# Fitting an antibody to the helices of a peptidase pro-domain

The starting design is an antibody Fv that sits across two helical stretches of its target, a Peptidase S8 pro-domain-containing protein from Bursaphelenchus.

Target: MADQVTLKLKEADDNKAKEVAELYGFEVKGESFMESHYFLHYSNPSLTVEQKQTQLEQLNSDPFVHWAKSTSPKSV

Starting design: VH: EVQLVESGGGLVQPGGSLRLSCAASGFTITDYFMTWVRQAPGKGLEWIGYINVLIDSTYYASWAKSRSTISRDTSKNTVYLQMGSLRAEDMAVYYCARISLSTKFGYDAWGQGTTVTVSS VL: AIRMTQSPSSFSASTGDRVTITCQASESTSYGVSWYQQKPGKAPKLLIYYNDNLESGVPSRFSGSGSGTDFTLTISSLQPEDFATYYCAQGNLSSRFALVFGGGTKVEIK

The two are predicted to dock like this:
Amino acid sequence: MADQVTLKLKEADDNKAKEVAELYGFEVKGESFMESHYFLHYSNPSLTVEQKQTQLEQLNSDPFVHWAKSTSPKSV
Amino acid sequence: EVQLVESGGGLVQPGGSLRLSCAASGFTITDYFMTWVRQAPGKGLEWIGYINVLIDSTYYASWAKSRSTISRDTSKNTVYLQMGSLRAEDMAVYYCARISLSTKFGYDAWGQGTTVTVSS
Amino acid sequence: AIRMTQSPSSFSASTGDRVTITCQASESTSYGVSWYQQKPGKAPKLLIYYNDNLESGVPSRFSGSGSGTDFTLTISSLQPEDFATYYCAQGNLSSRFALVFGGGTKVEIK
């Protein structure tokens, strides 16, 4: 549902966060909300769910990324 | 079976241009980054650039940036390299390769290469 | 920019020999080293990724090791089909997937 991702870098670096986000098709939204933590949006919301999942997997494989997760509310 | 087939090599004049194709089969290029690498006669491997195929974002070696364009046609499952202002040092075998998450971004599939010869 | 220095540049060995090829990065980096085999007239082939992981379909006689700036490819028992040139490669700090290749090591079979 939501097109938001939370990114944690291995080290705090606002410029690296923007650079990494752009590399995988994301846009940093706002400032770091906690040390090394950033909110990202998908730059192209028109991609399919499967394509967006591929983007997220690619981002998570980046050497500078500790983890990245969808921040959509979970339904149980 | 994963395959990459380069084409478009041949003889070009100095100052001319090349347009190479890399046709992929056995996988969908939008799931990967794709890259071009060249090898001059008797020399080592030299990276040219890569593309995030899904989002159509390109990245180049500093020496290649001003005269090179990597592009893709997802309907043909193909990536391209265009390079202008060719010189003798551009004479090489040109390879395309696939960059894979599962090999921590190793170049895990390569084409056979296409040869570009620059005459004097 | 990072540089990868391989040694030796070439050598001859006999079938059954243990072969060791070294690669030194000009800077320590977290991007891991990959190793490629190239036979005459053929494209390179990925052997080892991220320092010590064996690519699928590659014989277990190949292994990788190393840390920091020093990396090694080992062939535990050289076979006739291992006649080739071997390249190490590491990602550039600013262009993550842009591999910087070493100069290569040519292994000749006696």

Every structure and binding effect here is computed rather than measured. Numbering runs sequentially along each chain, without an antibody scheme.

Target Leu23 is the hub. Heavy-chain Phe33 and Tyr50 and light-chain Phe97 gather around it, while heavy-chain Asn52 hydrogen-bonds to its backbone. Heavy-chain Leu54, Leu101 and Phe105 lie along the other helix, and light-chain Arg96 forms a salt bridge with target Asp62.

## The rings around target Leu23 and their neighbours

Heavy-chain Phe33 to Leu, Tyr50 to His and Leu101 to Lys: predicted binding is far down against the start. Two rings touching target Leu23 are lost or shrunk, which may loosen the hydrophobic centre, but the variant cannot be placed reliably.

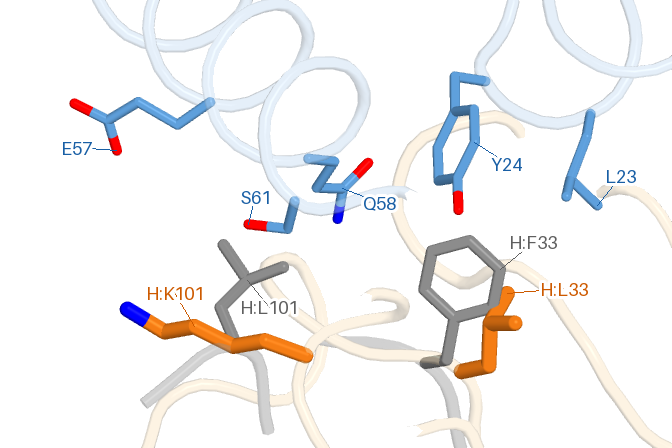
Heavy-chain Leu101 to Lys and Phe33 to Leu near target Leu23 and Gln58, with old side chains gray, new ones orange and target residues blue. Throughout, dashed lines are the polar contacts of just the one model drawn; the text follows the consensus of the predictions, so the two can differ.

Heavy-chain Tyr50 to Asp and Leu54 to Gln, with light-chain Leu93 to Glu, are expected to impair binding. The heavy-chain originals rest on target Leu23, Gln51 and Gln55. The new pose is uncertain, though a carboxylate would be a poor partner for leucine.

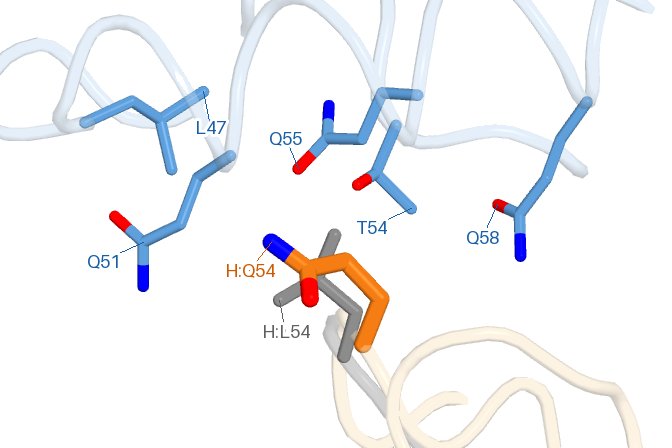
Heavy-chain Leu54 to Gln near target Gln51 and Gln55.

Here is the call for heavy-chain Tyr32 to Phe, Leu54 to Ile and Ile55 to Val: predicted binding is about flat. The new isoleucine adds target Thr54, and the valine trades target Tyr24 for Gln55. Similar side chains seem to give similar packing, so the start remains the running best.

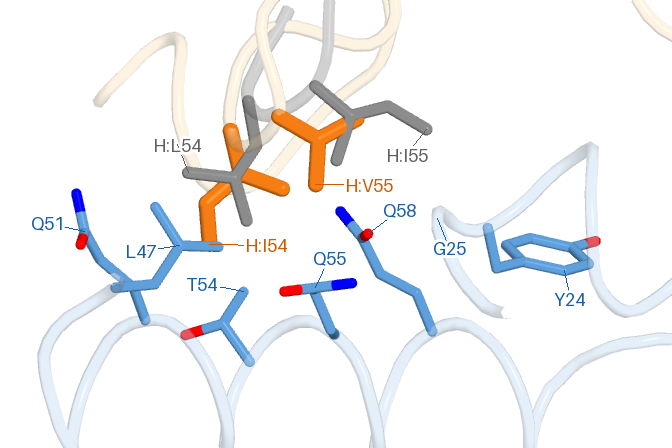
Heavy-chain Leu54 to Ile and Ile55 to Val near target Gly25, Thr54 and Gln55.

The variant with heavy-chain Phe33 to Tyr and Tyr50 to Trp, plus light-chain Phe97 to Tyr, shows reduced predicted binding. Both new tyrosines make hydrogen bonds, to the target's Leu23 backbone and Asp62 respectively. However, they give up packing against target Tyr24, and heavy-chain Asn52 loses its own bond, perhaps outweighing the gains.

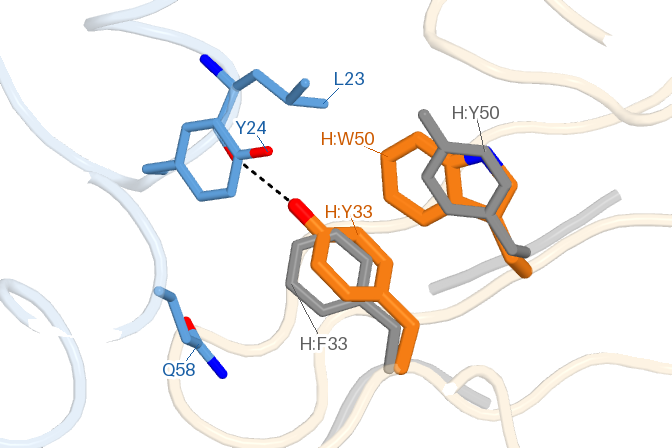
Heavy-chain Phe33 to Tyr and Tyr50 to Trp near target Leu23 and Tyr24.

Heavy-chain Tyr50 to Arg, Asn52 to Gly and Leu101 to Phe: modelled binding falls sharply against the running best. No dependable pose emerges, but glycine lacks the amide that holds the target's Leu23 backbone, and arginine brings charge to a nonpolar contact.

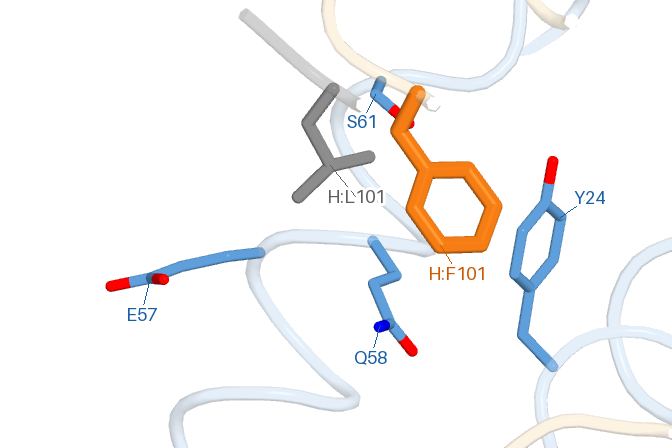
Heavy-chain Leu101 to Phe near target Glu57 and Gln58.

## The flanks of the site

Heavy-chain Leu101 to His, with light-chain Tyr31 to Trp and Ser94 to Thr, is predicted to improve binding, and all three mutations carry forward. The pose shifts. Where tyrosine touched target Pro63, the broader tryptophan meets target Lys16, Glu19 and Phe64, and heavy-chain Phe105 gains target Pro63 and Phe64. The histidine and threonine make little contact here, so aromatic packing is a plausible, though unisolated, cause.

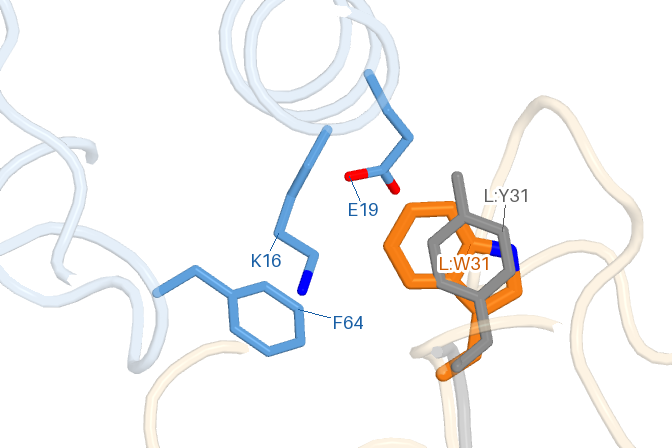
Light-chain Tyr31 to Trp near target Lys16, Glu19 and Phe64, with the old binder laid onto the new pose.

For heavy-chain Leu54 to Asn and Ile55 to Leu, plus light-chain Ser95 to Phe, the call is a large drop in predicted binding. Asparagine may poorly replace the leucine lying along target Thr54, Gln55 and Gln58, and phenylalanine may crowd target Glu19 and Leu23. The geometry is too uncertain to tell.

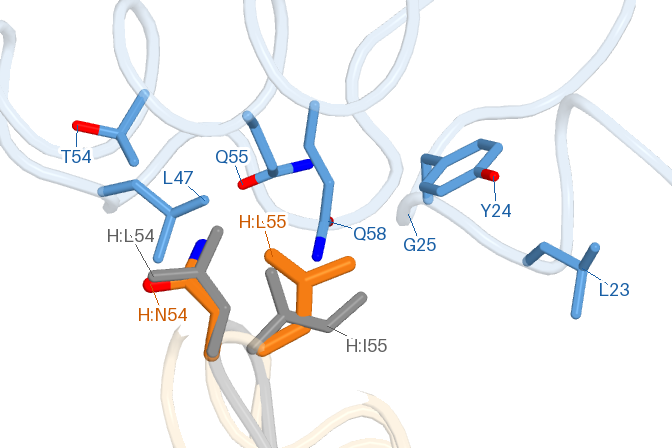
Heavy-chain Ile55 to Leu and Leu54 to Asn, laid onto the earlier pose near target Tyr24 and Gln55.

The variant with heavy-chain Thr30 to Asn and Asp31 to Gly, plus light-chain Asn92 to Asp, shows improved predicted binding and becomes the running best. A glancing touch on target Gln58 passes from heavy-chain position 30 to 31, which does not explain the gain.

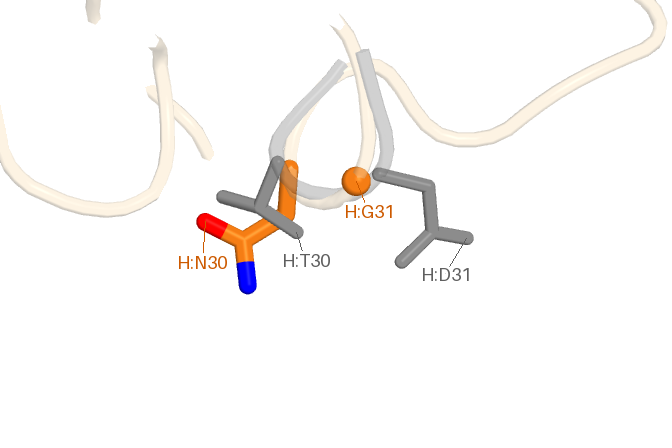
Heavy-chain Asp31 to Gly and Thr30 to Asn, with no target residue close enough to draw.

## The central contacts and the heavy-chain CDR3

Heavy-chain Asn52 to Asp, with light-chain Ser95 to Ala and Phe97 to Ala: computed binding is far below the running best. The pose is unresolved, but target Leu23 may lose two partners, since charged aspartate cannot donate asparagine's hydrogen bond and alanine cannot fill a ring's space.

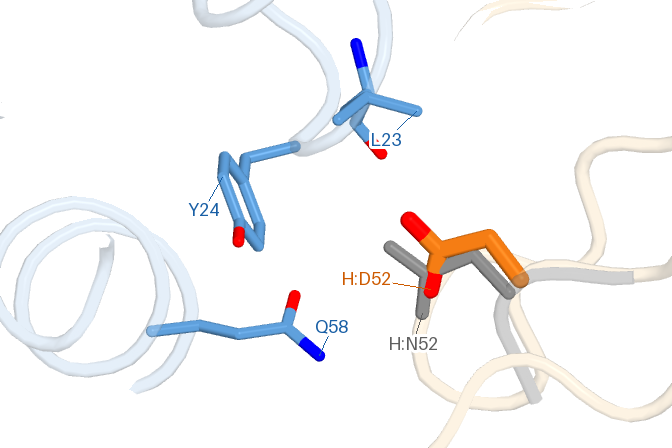
Heavy-chain Asn52 to Asp, laid onto the earlier pose near target Leu23.

Heavy-chain Leu54 to Ile and Phe105 to Tyr, with light-chain Trp31 to Ile, make little difference to predicted binding and are not kept. Tyrosine replaces a ring that has no stable contact at this stage, meeting target Tyr24, Gln58 and Ser61 and hydrogen-bonding to the Gln58 backbone. The smaller light-chain residue on target Phe64 might offset that.

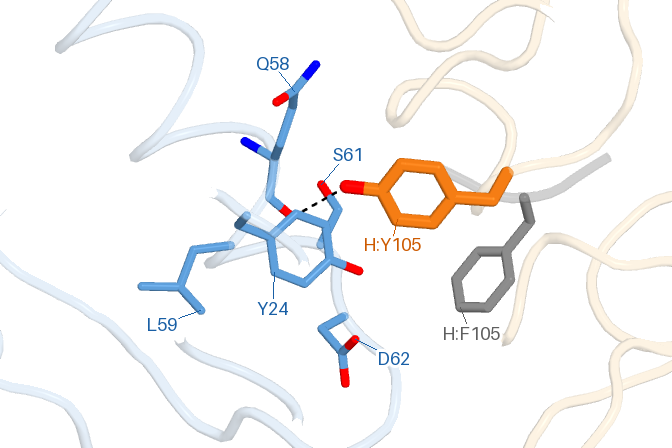
Heavy-chain Phe105 to Tyr near target Tyr24, Gln58 and Ser61, with the old binder laid onto the new pose.

Here is the call for heavy-chain Phe33 to Ile and Asn52 to Trp, plus light-chain Tyr50 to Glu: predicted binding is far down. The variant has no clear placement. Losing the ring on target Leu23 and Tyr24, while swapping a small amide for an indole, plausibly disrupts the centre.

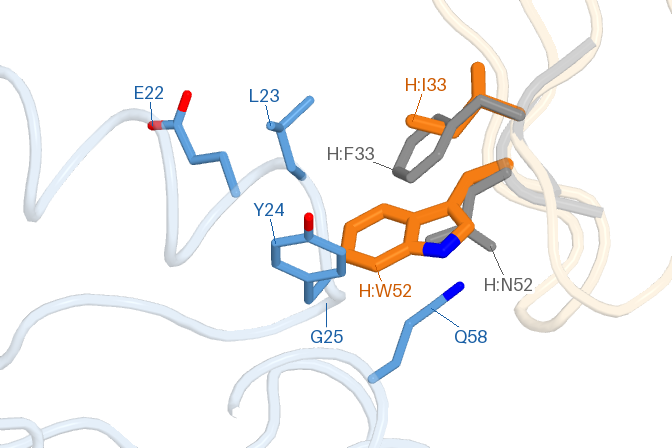
Heavy-chain Asn52 to Trp and Phe33 to Ile, laid onto the earlier pose near target Leu23 and Tyr24.

The heavy-chain Gly31 to Leu, Phe105 to Leu and Gly106 to Ala variant shows greatly reduced predicted binding. The leucines merely graze the target, so contacts do not explain it. The glycines may permit loop shapes that other residues resist.

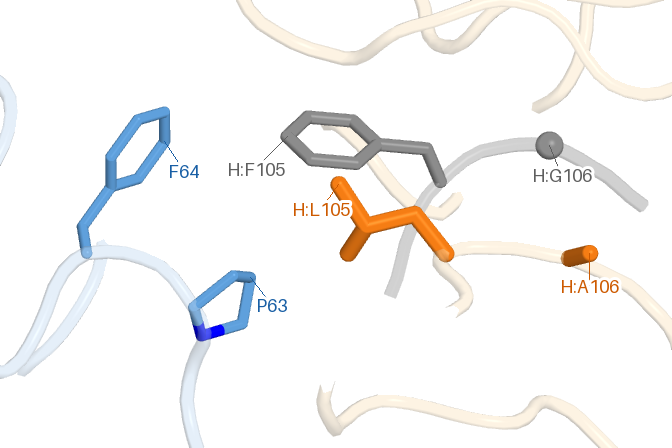
Heavy-chain Phe105 to Leu and Gly106 to Ala near target Pro63 and Phe64.

Heavy-chain Phe33 to Thr and Asn52 to His, with light-chain Tyr50 to Glu: modelled binding drops steeply against the running best, leaving no trustworthy pose. Threonine is probably too small to cover target Leu23 and Tyr24, and histidine may miss the backbone bond.

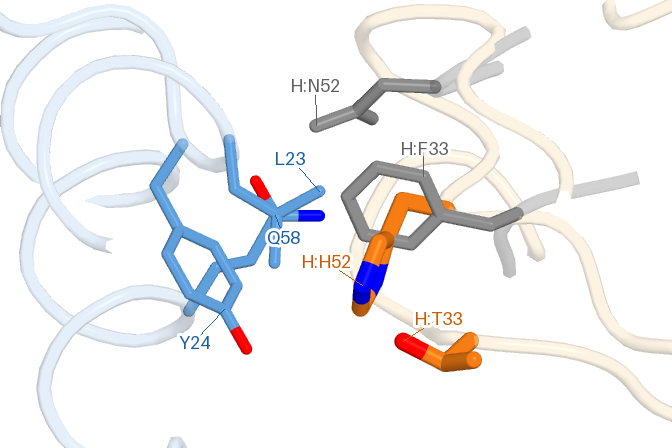
Heavy-chain Asn52 to His and Phe33 to Thr near target Leu23 and Tyr24.

## Around target Asp62 and Phe64

Heavy-chain Phe33 to Trp, with light-chain Ser30 to Asp and Arg96 to His, is expected to impair binding severely. The arginine lies against target Phe64 and pairs with target Asp62, a salt bridge that shorter, mostly neutral histidine is unlikely to keep. Tryptophan could also overfill the centre, though the pose is doubtful.

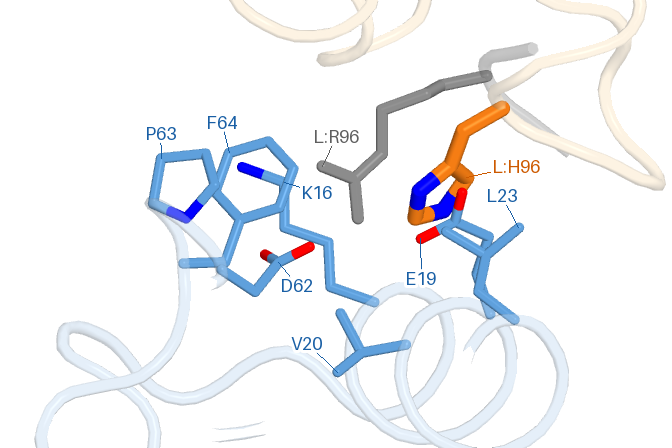
Light-chain Arg96 to His, laid onto the earlier pose near target Asp62 and Phe64.

For heavy-chain Thr103 to Val and Phe105 to Val, plus light-chain Trp31 to Leu, the call is lower predicted binding. The valines only brush target Ser61 and Pro63. Leucine still meets target Phe64, so the contacts offer no clear cause.

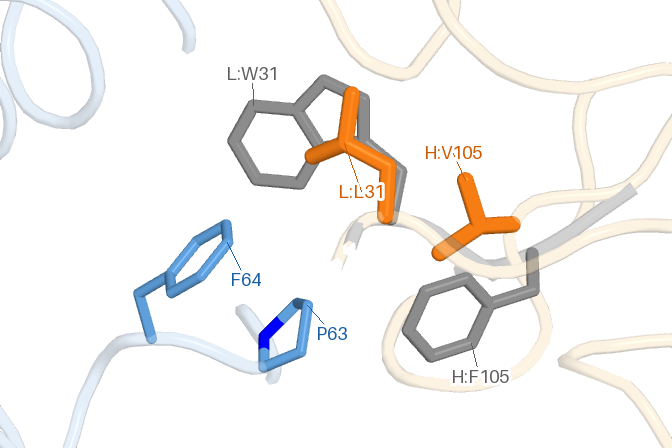
Light-chain Trp31 to Leu and heavy-chain Phe105 to Val near target Pro63 and Phe64, with the old binder laid onto the new pose.

## The heavy-chain CDR1 and both CDR3 loops

The heavy-chain Asn30 to Ser, Ser102 to Thr and Tyr107 to Phe variant shows improved predicted binding and becomes the running best. None of these residues steadily touches the target, suggesting an indirect effect. Light-chain Asp92, Leu93 and Thr94 gain packing on target Phe64, Leu23 and Glu19 respectively. Meanwhile, light-chain Arg96 loses its salt bridge and light-chain Phe97 leaves target Leu23.

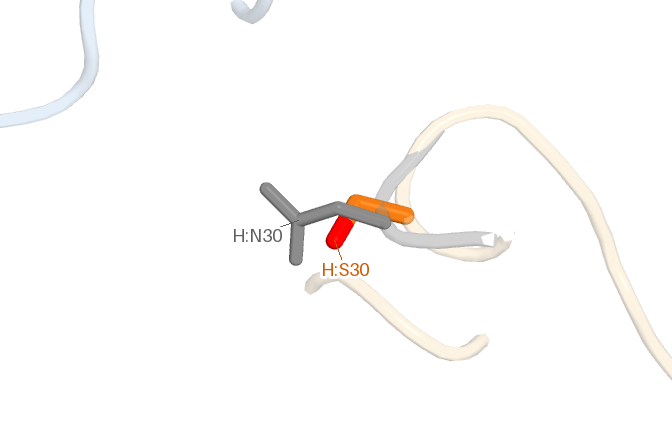
Heavy-chain Asn30 to Ser, with the old binder laid onto the new pose and no target residue close enough to draw.

Heavy-chain Tyr32 to Ala and Phe33 to Leu, with light-chain Arg96 to Tyr: predicted binding is far down against the running best. The phenylalanine and arginine both rest on target Leu23, so replacing them may undo its packing, but no reliable pose confirms this.

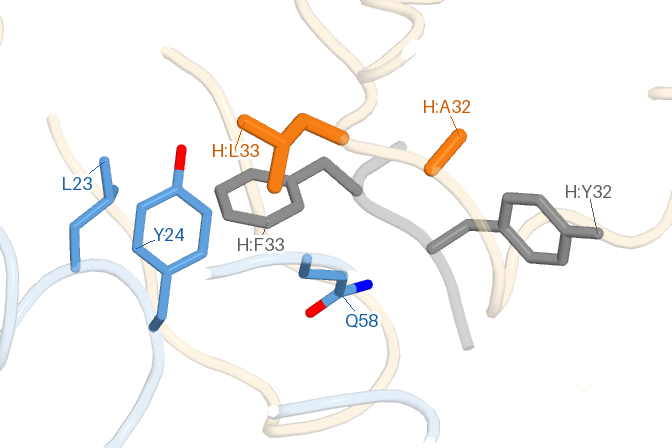
Heavy-chain Phe33 to Leu and Tyr32 to Ala near target Leu23, Tyr24 and Gln58.

## The whole interface

The overall best design, predicted to bind far better than the start, is: VH: EVQLVESGGGLVQPGGSLRLSCAASGFTISGYFMTWVRQAPGKGLEWIGYINVLIDSTYYASWAKSRSTISRDTSKNTVYLQMGSLRAEDMAVYYCARISHTTKFGFDAWGQGTTVTVSS VL: AIRMTQSPSSFSASTGDRVTITCQASESTSWGVSWYQQKPGKAPKLLIYYNDNLESGVPSRFSGSGSGTDFTLTISSLQPEDFATYYCAQGDLTSRFALVFGGGTKVEIK

It carries heavy-chain Thr30 to Ser, Asp31 to Gly, Leu101 to His, Ser102 to Thr and Tyr107 to Phe, plus light-chain Tyr31 to Trp, Asn92 to Asp and Ser94 to Thr.

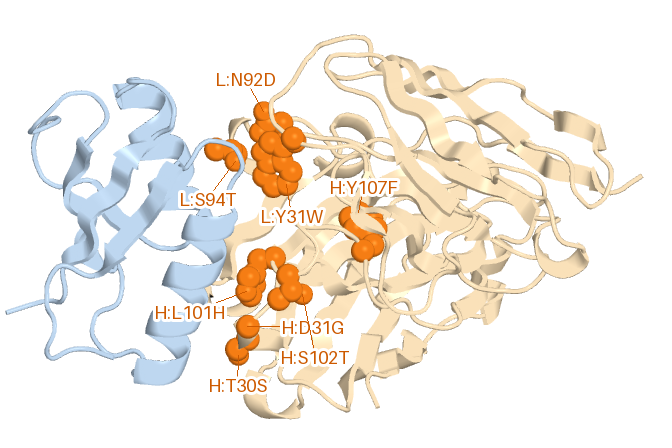
The final complex, with the target pale blue, the binder pale orange and side chains that differ from the start as orange spheres.

Because mutations come in groups, preferences at single positions are inferences. The predictions favor surrounding target Leu23 with heavy-chain Phe33 and Tyr50, while the small amide of heavy-chain Asn52 holds its backbone. Every variant that alters any of these fares worse, even with another aromatic ring.

Around that centre, they favor leucine or isoleucine at heavy-chain 54 against target Gln55, and an aromatic at heavy-chain 105 near target Tyr24 and Ser61. The best model also sets heavy-chain His101 against target Glu57 and Gln58 and light-chain Trp31 on target Pro63. Hydrogen bonds link light-chain Thr94 to target Asp62, and the heavy-chain Gly31 backbone to target Gln58.

The predictions argue against charge at heavy-chain 50 or 52, polar amides at heavy-chain 54, enlarging heavy-chain Gly31 and Gly106 together, and exchanging light-chain Arg96 for a ring.